# A helical minibinder against a DnaB-like domain

The target was a Corynebacterium protein containing a DNA helicase DnaB-like N-terminal domain.

Target sequence: MLPEPTDAEDVLAVSREFDTEAYLLCALMWAGKDHPPSDRVCGFLQPADFFDPHHGALFGFLASRRSAGHPIDPVSLNSALSALGDEAPLPRHVGRHLLMSLSTLSVPAELVTDYADQVLGESYRRQYQAMAQAVTHAGESAREERLFDILVDHGRAQRAAWERRQSFRTRESE

The 63-residue binder began as: MTEAERREAAQQRLIRAIARNAAAMGMDDEEIAEFARSYRYGLPKPSEEDIEEILRLRDEFRQ

Structure prediction before any mutation:
């Protein structure tokens, strides 16, 4: 018996402390069809950049619809997700709940690049931390003759992650 | 406007936003109540009286 019905929801509330990911999705949904910053963000970011996998799935769906010229307001997104049934990238109730939550926010489209930069920065930090854990694990468990190749593979991936992170900021200044 | 008046106005905007979107999305009473009871986006979550108002407004927006 849980002492409070909100304990699990409090964990989710911390993850939704109106974090950058939710604000980015909201800003994208309110951006118009002729909004180059939104085109850039949708073309650059990937679902894997999101900490919350439901945010990532919704982003991927939103970006695909925007690229195809389809409406991306919350009502249209809900309708399109419902039409996909079990093939939708989100469970139905999760998607509807998320879209309802995002639709109660008020985030101007002008901030889409700032929020995308923050999402990418947080993602880069998570990738760095994941690499450190993976290298430590390899040192504890991998065959000695494999250790250098494993390190090189991780180094290449992290350099690519750094270069990708910088390329977003370089184009932002233009 | 007092702080209490500002909070009430913001709460009324939340109630109306939920009702309008729920009508547009075709949500039923139970879905609306579950969403409202789990609301965590910076404003106080709707009370049970607020939920009744949301349902009433949702029906009005459908007309």
């Amino acid at each position: 018996m849980l002492p409070e019905p909100t304990d699990a929801e409090d964990v989710l509330a911390v993850s939704r402390e109106f974090d950058t990911e939710a604000y980015l999705l909201c800003a994208l949904m309110w951006a118009g069809k002729d909004h180059p910053p939104s085109d850039r963000v949708c073309g650059f970011l990937q679902p894997a950049d999101f900490f919350d996998p439901h945010h990532g799935a919704l982003f991927g769906f939103l970006a695909s619809r925007r690229s195809a010229g389809h409406p991306i307001d919350p009502v249209s997104l809900n309708s399109a997700l419902s039409a996909l049934g079990d093939e939708a990238p989100l469970p139905r109730h999760v998607g509807r709940h998320l879209l309802m939550s995002l639709s109660t926010l008020s985030v101007p489209a002008e901030l889409v690049t700032d929020y995308a930069d923050q999402v990418l920065g947080e993602s880069y930090r998570r990738q760095y931390q994941a690499m450190a854990q993976a290298v430590t694990h390899a040192g504890e468990s991998a065959r000695e003759e494999r250790l250098f190749d494993i390190l090189v593979d991780h180094g290449r991936a992290q350099r690519a992650a750094w270069e990708r992170r910088q390329s977003f900021r370089t184009r932002e200044s233009e | 406007m007092t702080e209490a008046e500002r909070r009430e106005a913001a709460q009324q905007r939340l109630i109306r936003a939920i009702a309008r979107n729920a009508a547009a999305m075709g949500m039923d009473d139970e879905e609306i109540a579950e969403f409202a009871r789990s609301y965590r986006y910076g404003l106080p979550k709707p009370s049970e009286e607020d939920i009744e108002e949301i349902l009433r407004l949702r029906d009005e927006f459908r007309q």

The site was largely helical. The target's Arg96, His97, Met100, Ser101, Ser103 and Thr104 formed its middle, with Pro74, Val75 and Asn78 on one flank and Phe18, Asp19, Tyr23 and Leu105 on the other. All structures and changes in binding were computed, not measured. Substitutions were made in the binder, and each candidate was compared with the parent sequence, the best design up to that point.

## Helix 1 and its surroundings

The variant combining isoleucine 18 to glutamate with tyrosine 41 to leucine was predicted to bind worse, and the parent stayed. Ile18, in helix 1, had rested against target Met100, while loop residue Tyr41 had met target Phe18, Ser101 and Leu105. No reliable pose emerged. A carboxylate beside methionine was a plausible liability, as was losing the ring.

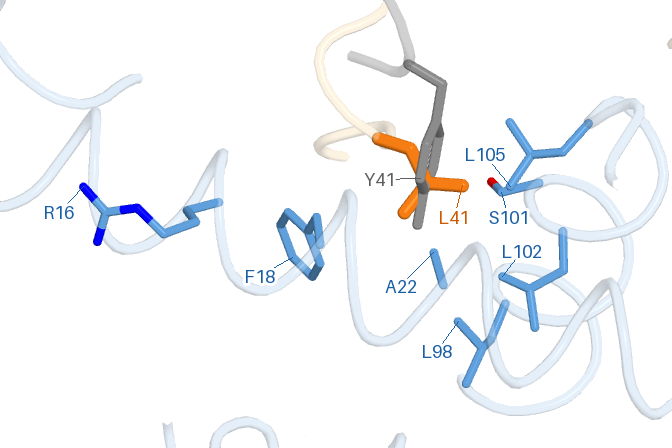
Tyrosine 41 to leucine near target Phe18, Ser101 and Leu105, with the old side chain gray, the new one orange and target residues blue. Here and below, any dashes link polar atoms that lie close in one sampled model; the text counts only contacts that most of the models share.

The binder bearing glutamate 31 to aspartate and arginine 40 to phenylalanine was expected to engage the target less tightly, and was dropped. Glu31, in helix 2, had formed a salt bridge with target Arg96; loop residue Arg40 had only grazed target Phe18. Aspartate's shorter reach may have mattered, but the placement was too uncertain to tell.

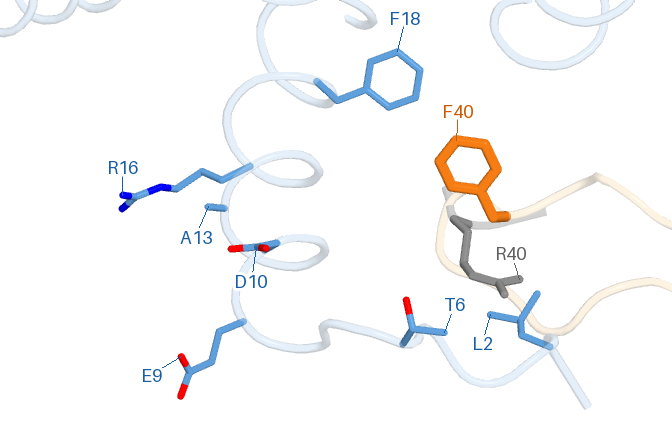
Arginine 40 to phenylalanine near target Arg16 and Phe18.

On a first computed look, alanine 17 to isoleucine seemed to help binding greatly, and it entered the parent. Alanine had made no lasting contact from helix 1, whereas isoleucine reached target Thr104, and binder Met25 gained contact with target Val75. The branched hydrocarbon probably filled empty space beside the threonine's methyl group.

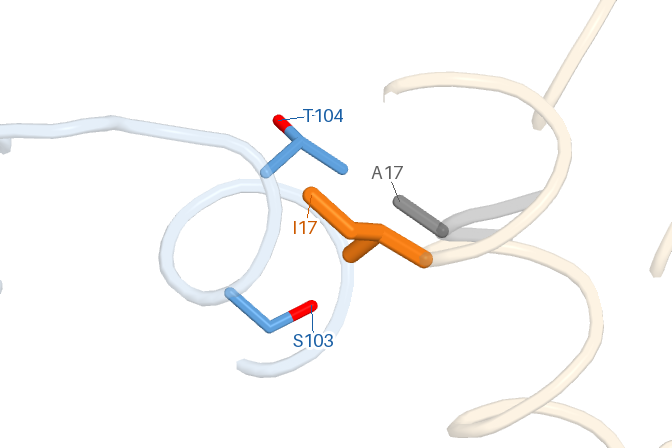
Alanine 17 to isoleucine beside target Ser103 and Thr104.

Isoleucine 18 to glutamate, together with methionine 25 to valine, seemed to diminish predicted affinity sharply and was discarded. Ile18 had adjoined target Met100, and Met25 in helix 1 had spanned target Pro74, Val75, Asn78 and Met100. The variant could not be placed with confidence. Valine was perhaps too short, though the glutamate could equally have been responsible.

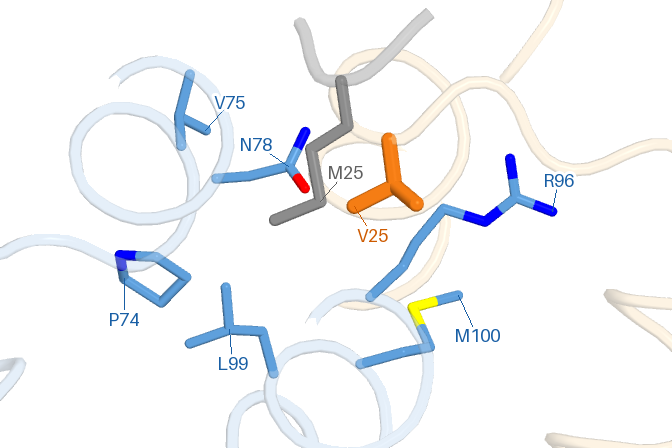
Methionine 25 to valine among target Pro74, Val75, Asn78 and Met100.

The computed verdict on asparagine 21 to glutamine with leucine 43 to proline was that the pair seemed to help binding, and both were kept. In helix 1, Gln21 preserved asparagine's contact with target Met100 and hydrogen bond to Ser103, and also nestled against that serine. Loop position 43 made no steady contact either way. Longer reach or a stiffer loop could have explained the gain.

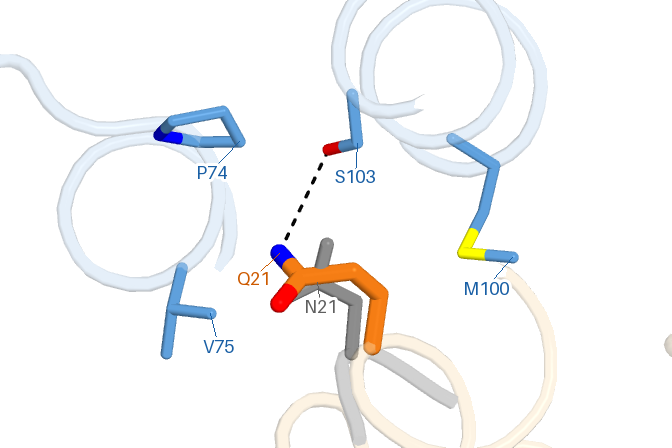
Asparagine 21 to glutamine beside target Met100 and Ser103.

## The loop and the helical faces

The serine 47 to threonine variant was predicted to bind about equally, leaving the parent unchanged. Neither residue at this loop position held on to the target, so the added methyl group presumably had little to act on.

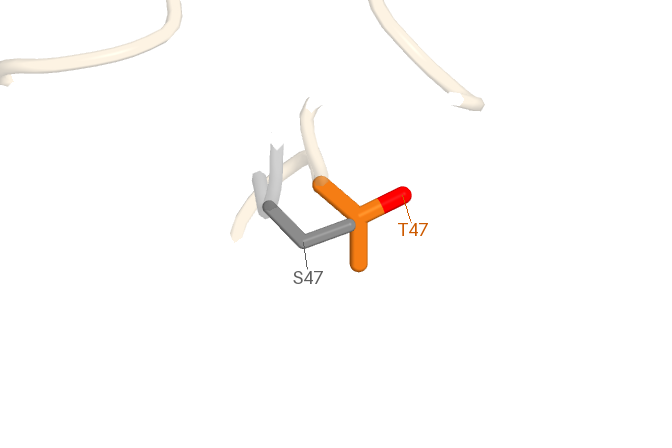
Serine 47 to threonine, with no target residue near enough to draw.

With phenylalanine 35 to leucine and tyrosine 39 to serine, the binder was expected to engage far less tightly, and was rejected. Phe35 in helix 2 had covered target His97, Met100 and Ser101. Loop residue Tyr39 had lain against target Thr104 and hydrogen-bonded to it. No dependable pose remained, possibly because the smaller side chains could not replace the rings' broad surfaces.

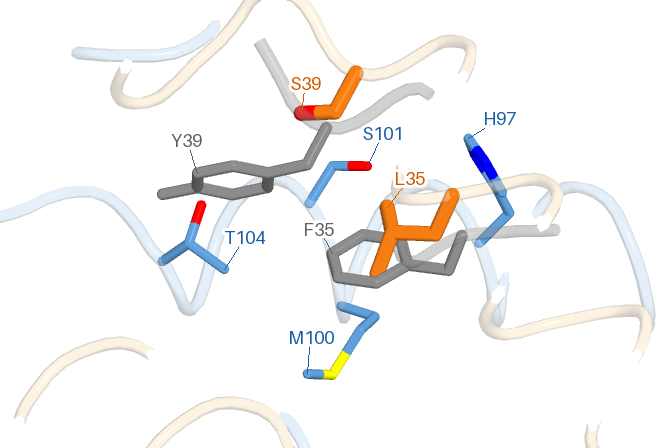
Phenylalanine 35 to leucine and tyrosine 39 to serine, facing target His97, Met100, Ser101 and Thr104.

Arginine 40 to serine looked binding-neutral in the prediction and was not adopted. In this parent, Arg40 had leaned on target Phe18 and formed a salt bridge with Asp19; serine kept neither interaction. Exposed ion pairs often contribute little because water competes for both partners, which may have applied here.

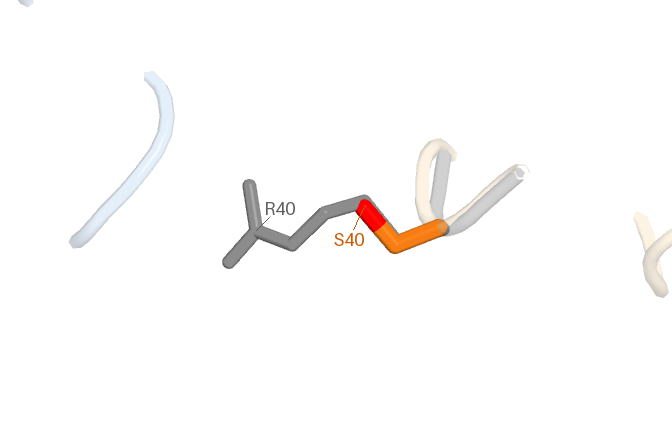
Arginine 40 to serine, with the old binder laid onto the new pose and no target residue near enough to draw.

Alanine 24 to tryptophan with methionine 25 to arginine seemed to reduce modelled affinity severely, and the parent stood. Ala24 in helix 1 had touched target Val75, and Met25 had occupied the mostly nonpolar patch of target Pro74, Val75, Asn78, Leu99 and Met100. The resulting pose was unreliable. Crowding by tryptophan and burial of a charge were both possible causes.

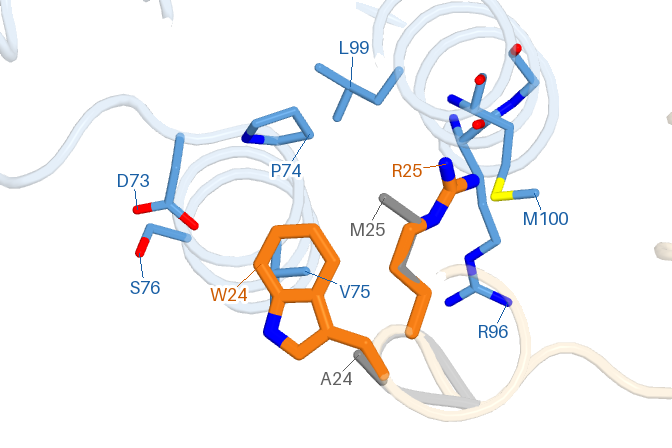
Alanine 24 to tryptophan and methionine 25 to arginine near target Pro74, Val75 and Met100, with the variant laid onto the earlier pose.

Glutamate 31 to glutamine with tyrosine 39 to phenylalanine was predicted to hurt binding badly and went no further. Gln31 only brushed target Arg96, losing the salt bridge. Phe39 still met target Thor104's position but lacked the hydroxyl for a hydrogen bond, and binder Ile18 lost target Met100. Two conservative substitutions had thus removed polar interactions, whose separate costs remained unknown.

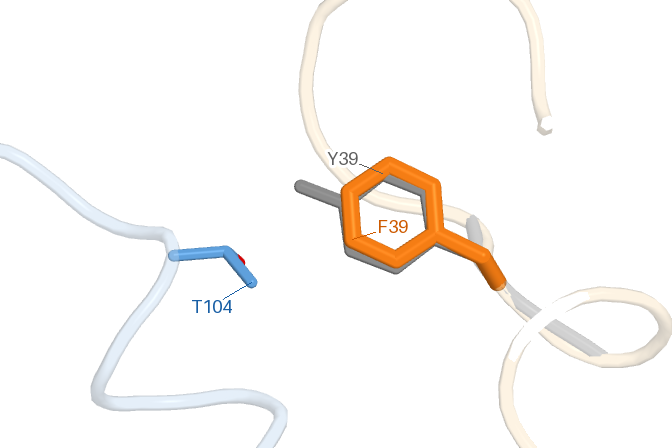
Tyrosine 39 to phenylalanine beside target Thr104.

## Around target Met100

The variant with isoleucine 18 to methionine and phenylalanine 35 to serine was predicted to bind worse and was set aside. Met18 reached target Thr104 as well as Met100. Ser35 hydrogen-bonded to target His97 but gave up the ring's contacts with Met100 and Ser101. Binder Tyr39 and Tyr41 found new partners, while Gln21 lost its hydrogen bond and Met25 left target Val75 and Met100. The new polar bonds apparently did not repay the lost packing.

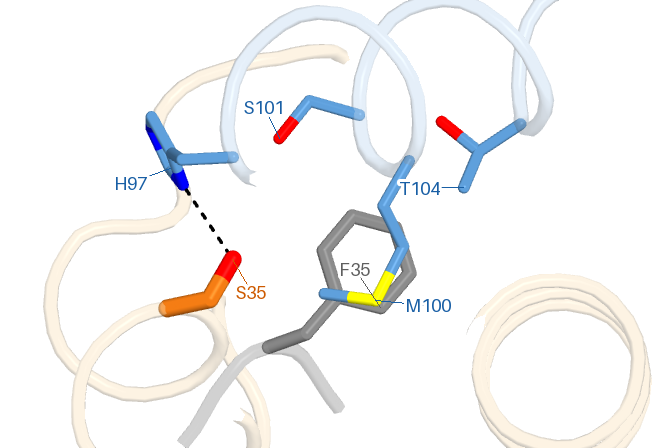
Phenylalanine 35 to serine near target His97, Met100 and Ser101.

The binder bearing isoleucine 17 to alanine was expected to engage much less tightly, so isoleucine stayed. Ile17 had fitted against target Ser103 and Thr104, whereas alanine scarcely reached Thr104. Binder Gln21 also lost its hydrogen bond to target Ser103, and Met25 lost target Pro74 and Val75. This isolated reversal suggested that Ile17 helped seat the rest of helix 1.

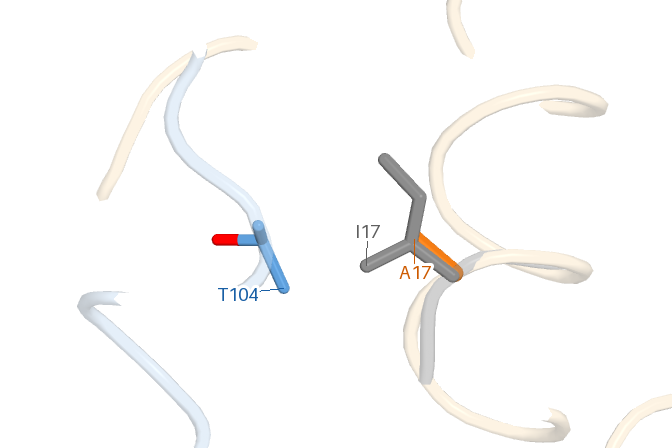
Isoleucine 17 to alanine beside target Thr104, with the old binder laid onto the new pose.

Glutamate 31 to lysine with phenylalanine 35 to histidine appeared very harmful to predicted binding and was abandoned. No credible pose replaced the parent's salt bridge to target Arg96 and ring contacts with His97, Met100 and Ser101. Lysine might have repelled the arginine, and histidine offered the methionine a more polar surface.

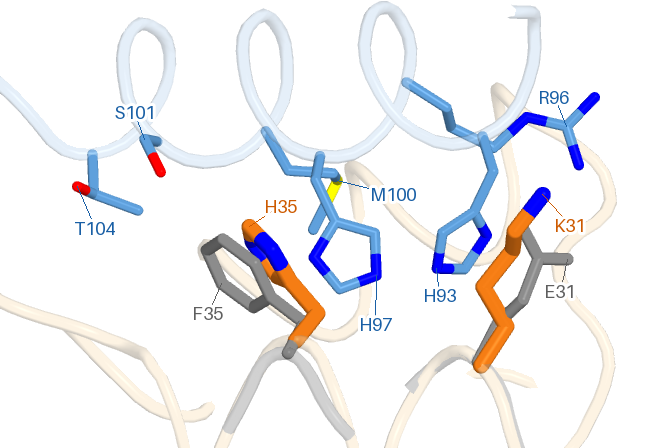
Glutamate 31 to lysine and phenylalanine 35 to histidine near target Arg96, His97 and Met100, with the variant laid onto the earlier pose.

Glutamine 11 to arginine with alanine 22 to serine, both in helix 1, seemed to enhance computed affinity, and the pair joined the parent. Position 11 had no lasting contact before or after. Ser22 settled against target Met100, which alanine had merely skimmed, and binder Arg13 gained hydrogen bonds to target Ser106 and the Thr104 backbone. A small adjustment of the helix was a possible explanation, with neither substitution tested alone.

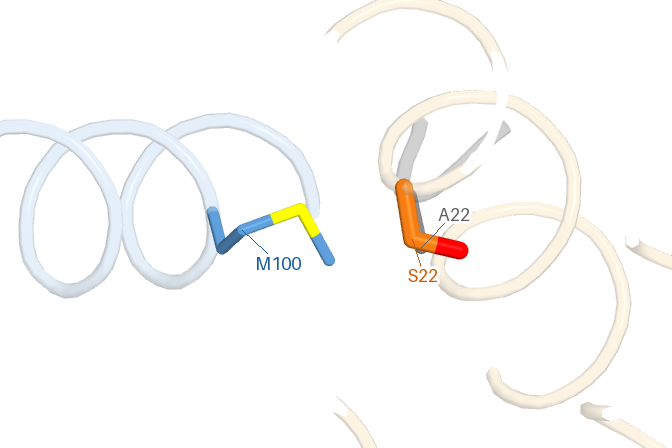
Alanine 22 to serine beside target Met100.

## The flanks of the site

Glutamine 21 to methionine with glutamate 31 to methionine seemed not to matter for predicted binding, and the parent was retained. Met21 lost the hydrogen bond to target Ser103 but added Pro74 and Val75, while binder Met25 relinquished Val75. Met31 exchanged the salt bridge for packing against target Arg96, which binder Met27 also contacted. Nonpolar contact may have offset the missing polar bonds.

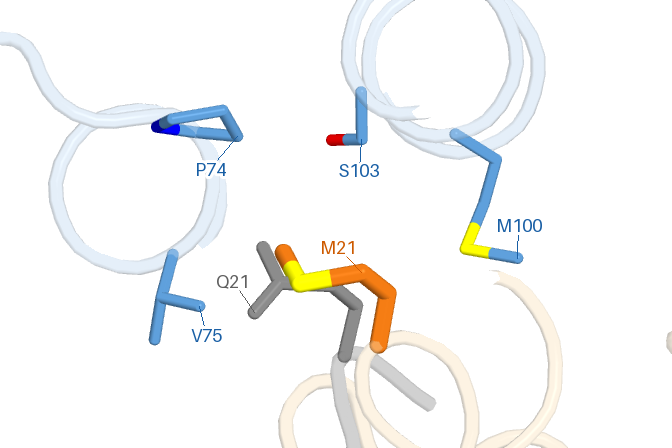
Glutamine 21 to methionine near target Pro74, Val75, Met100 and Ser103.

The variant with alanine 24 to leucine and tyrosine 41 to arginine was predicted to bind worse and was not kept. Leu24, like alanine, touched target Val75. Tyr41 had by then hydrogen-bonded to target Asp19 and lain against Asp19, Tyr23 and Leu105. Arg41 kept Leu105, formed a salt bridge with Asp19 and hydrogen-bonded to Ser101, but lost Tyr23; binder Arg40 lost target Phe18 and Asp19. The salt bridge had effectively changed hands, perhaps at the expense of aromatic packing.

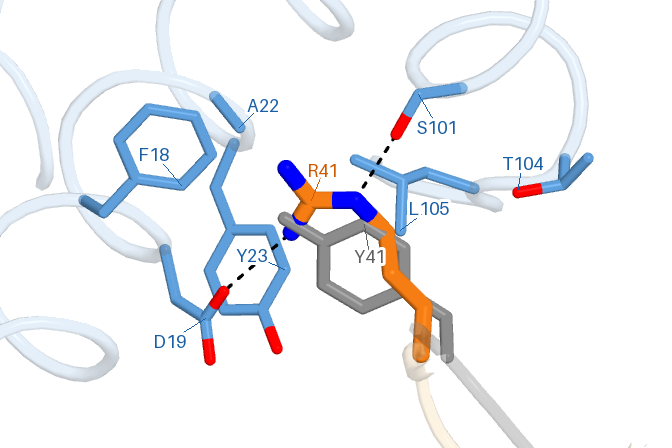
Tyrosine 41 to arginine among target Asp19, Tyr23, Ser101 and Leu105.

With methionine 25 to phenylalanine and phenylalanine 35 to valine, the binder was expected to engage less tightly, and the parent remained. Phe25 covered much the same patch as methionine, with a backbone hydrogen bond to target Arg96. Val35 kept target His97 and Met100 but missed Ser101. Binder Met27 gained target Arg96, while Ile18 lost Met100 and Tyr41 its hydrogen bond to Asp19. The smaller residue at 35 was a plausible, unproven cause.

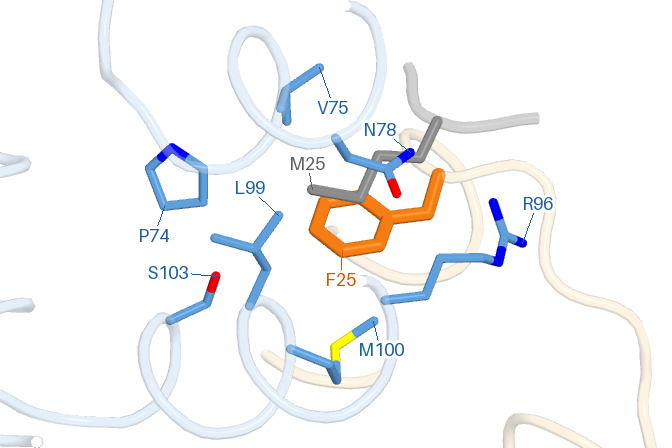
Methionine 25 to phenylalanine among target Pro74, Val75, Arg96 and Met100.

## The interface as a whole

The best design carried Arg11, Ile17, Gln21, Ser22 and Pro43. It was predicted to bind far better than the starting design, with a confidently modelled interface.

Final sequence: MTEAERREAARQRLIRIIARQSAAMGMDDEEIAEFARSYRYGPPKPSEEDIEEILRLRDEFRQ

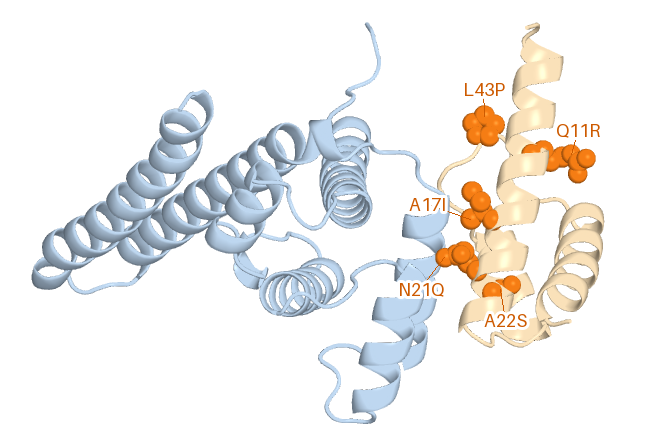
The final complex, with the target pale blue, the binder pale orange and side chains that differ from the start as orange spheres.

The predictions favored nonpolar coverage of target Met100 and Thr104. The clearest evidence was for binder Ile17, against target Ser103 and Thr104. Paired substitutions supported, less directly, Ile18 and aromatic Phe35 around target Met100, a long nonpolar Met25 toward target Pro74 and Val75, and tyrosines at 39 and 41, offering both rings and hydroxyls. Binder positions 21 and 31 accommodated either glutamine and glutamate, respectively, or a pair of methionines, while 40 and 47 tolerated the substitutions tested singly.

The predictions disfavored shrinking binder residue 17 and, within paired substitutions, replacing Phe35 or either tyrosine, enlarging Ala24, introducing charge at 18 or 25, or facing target Arg96 with lysine.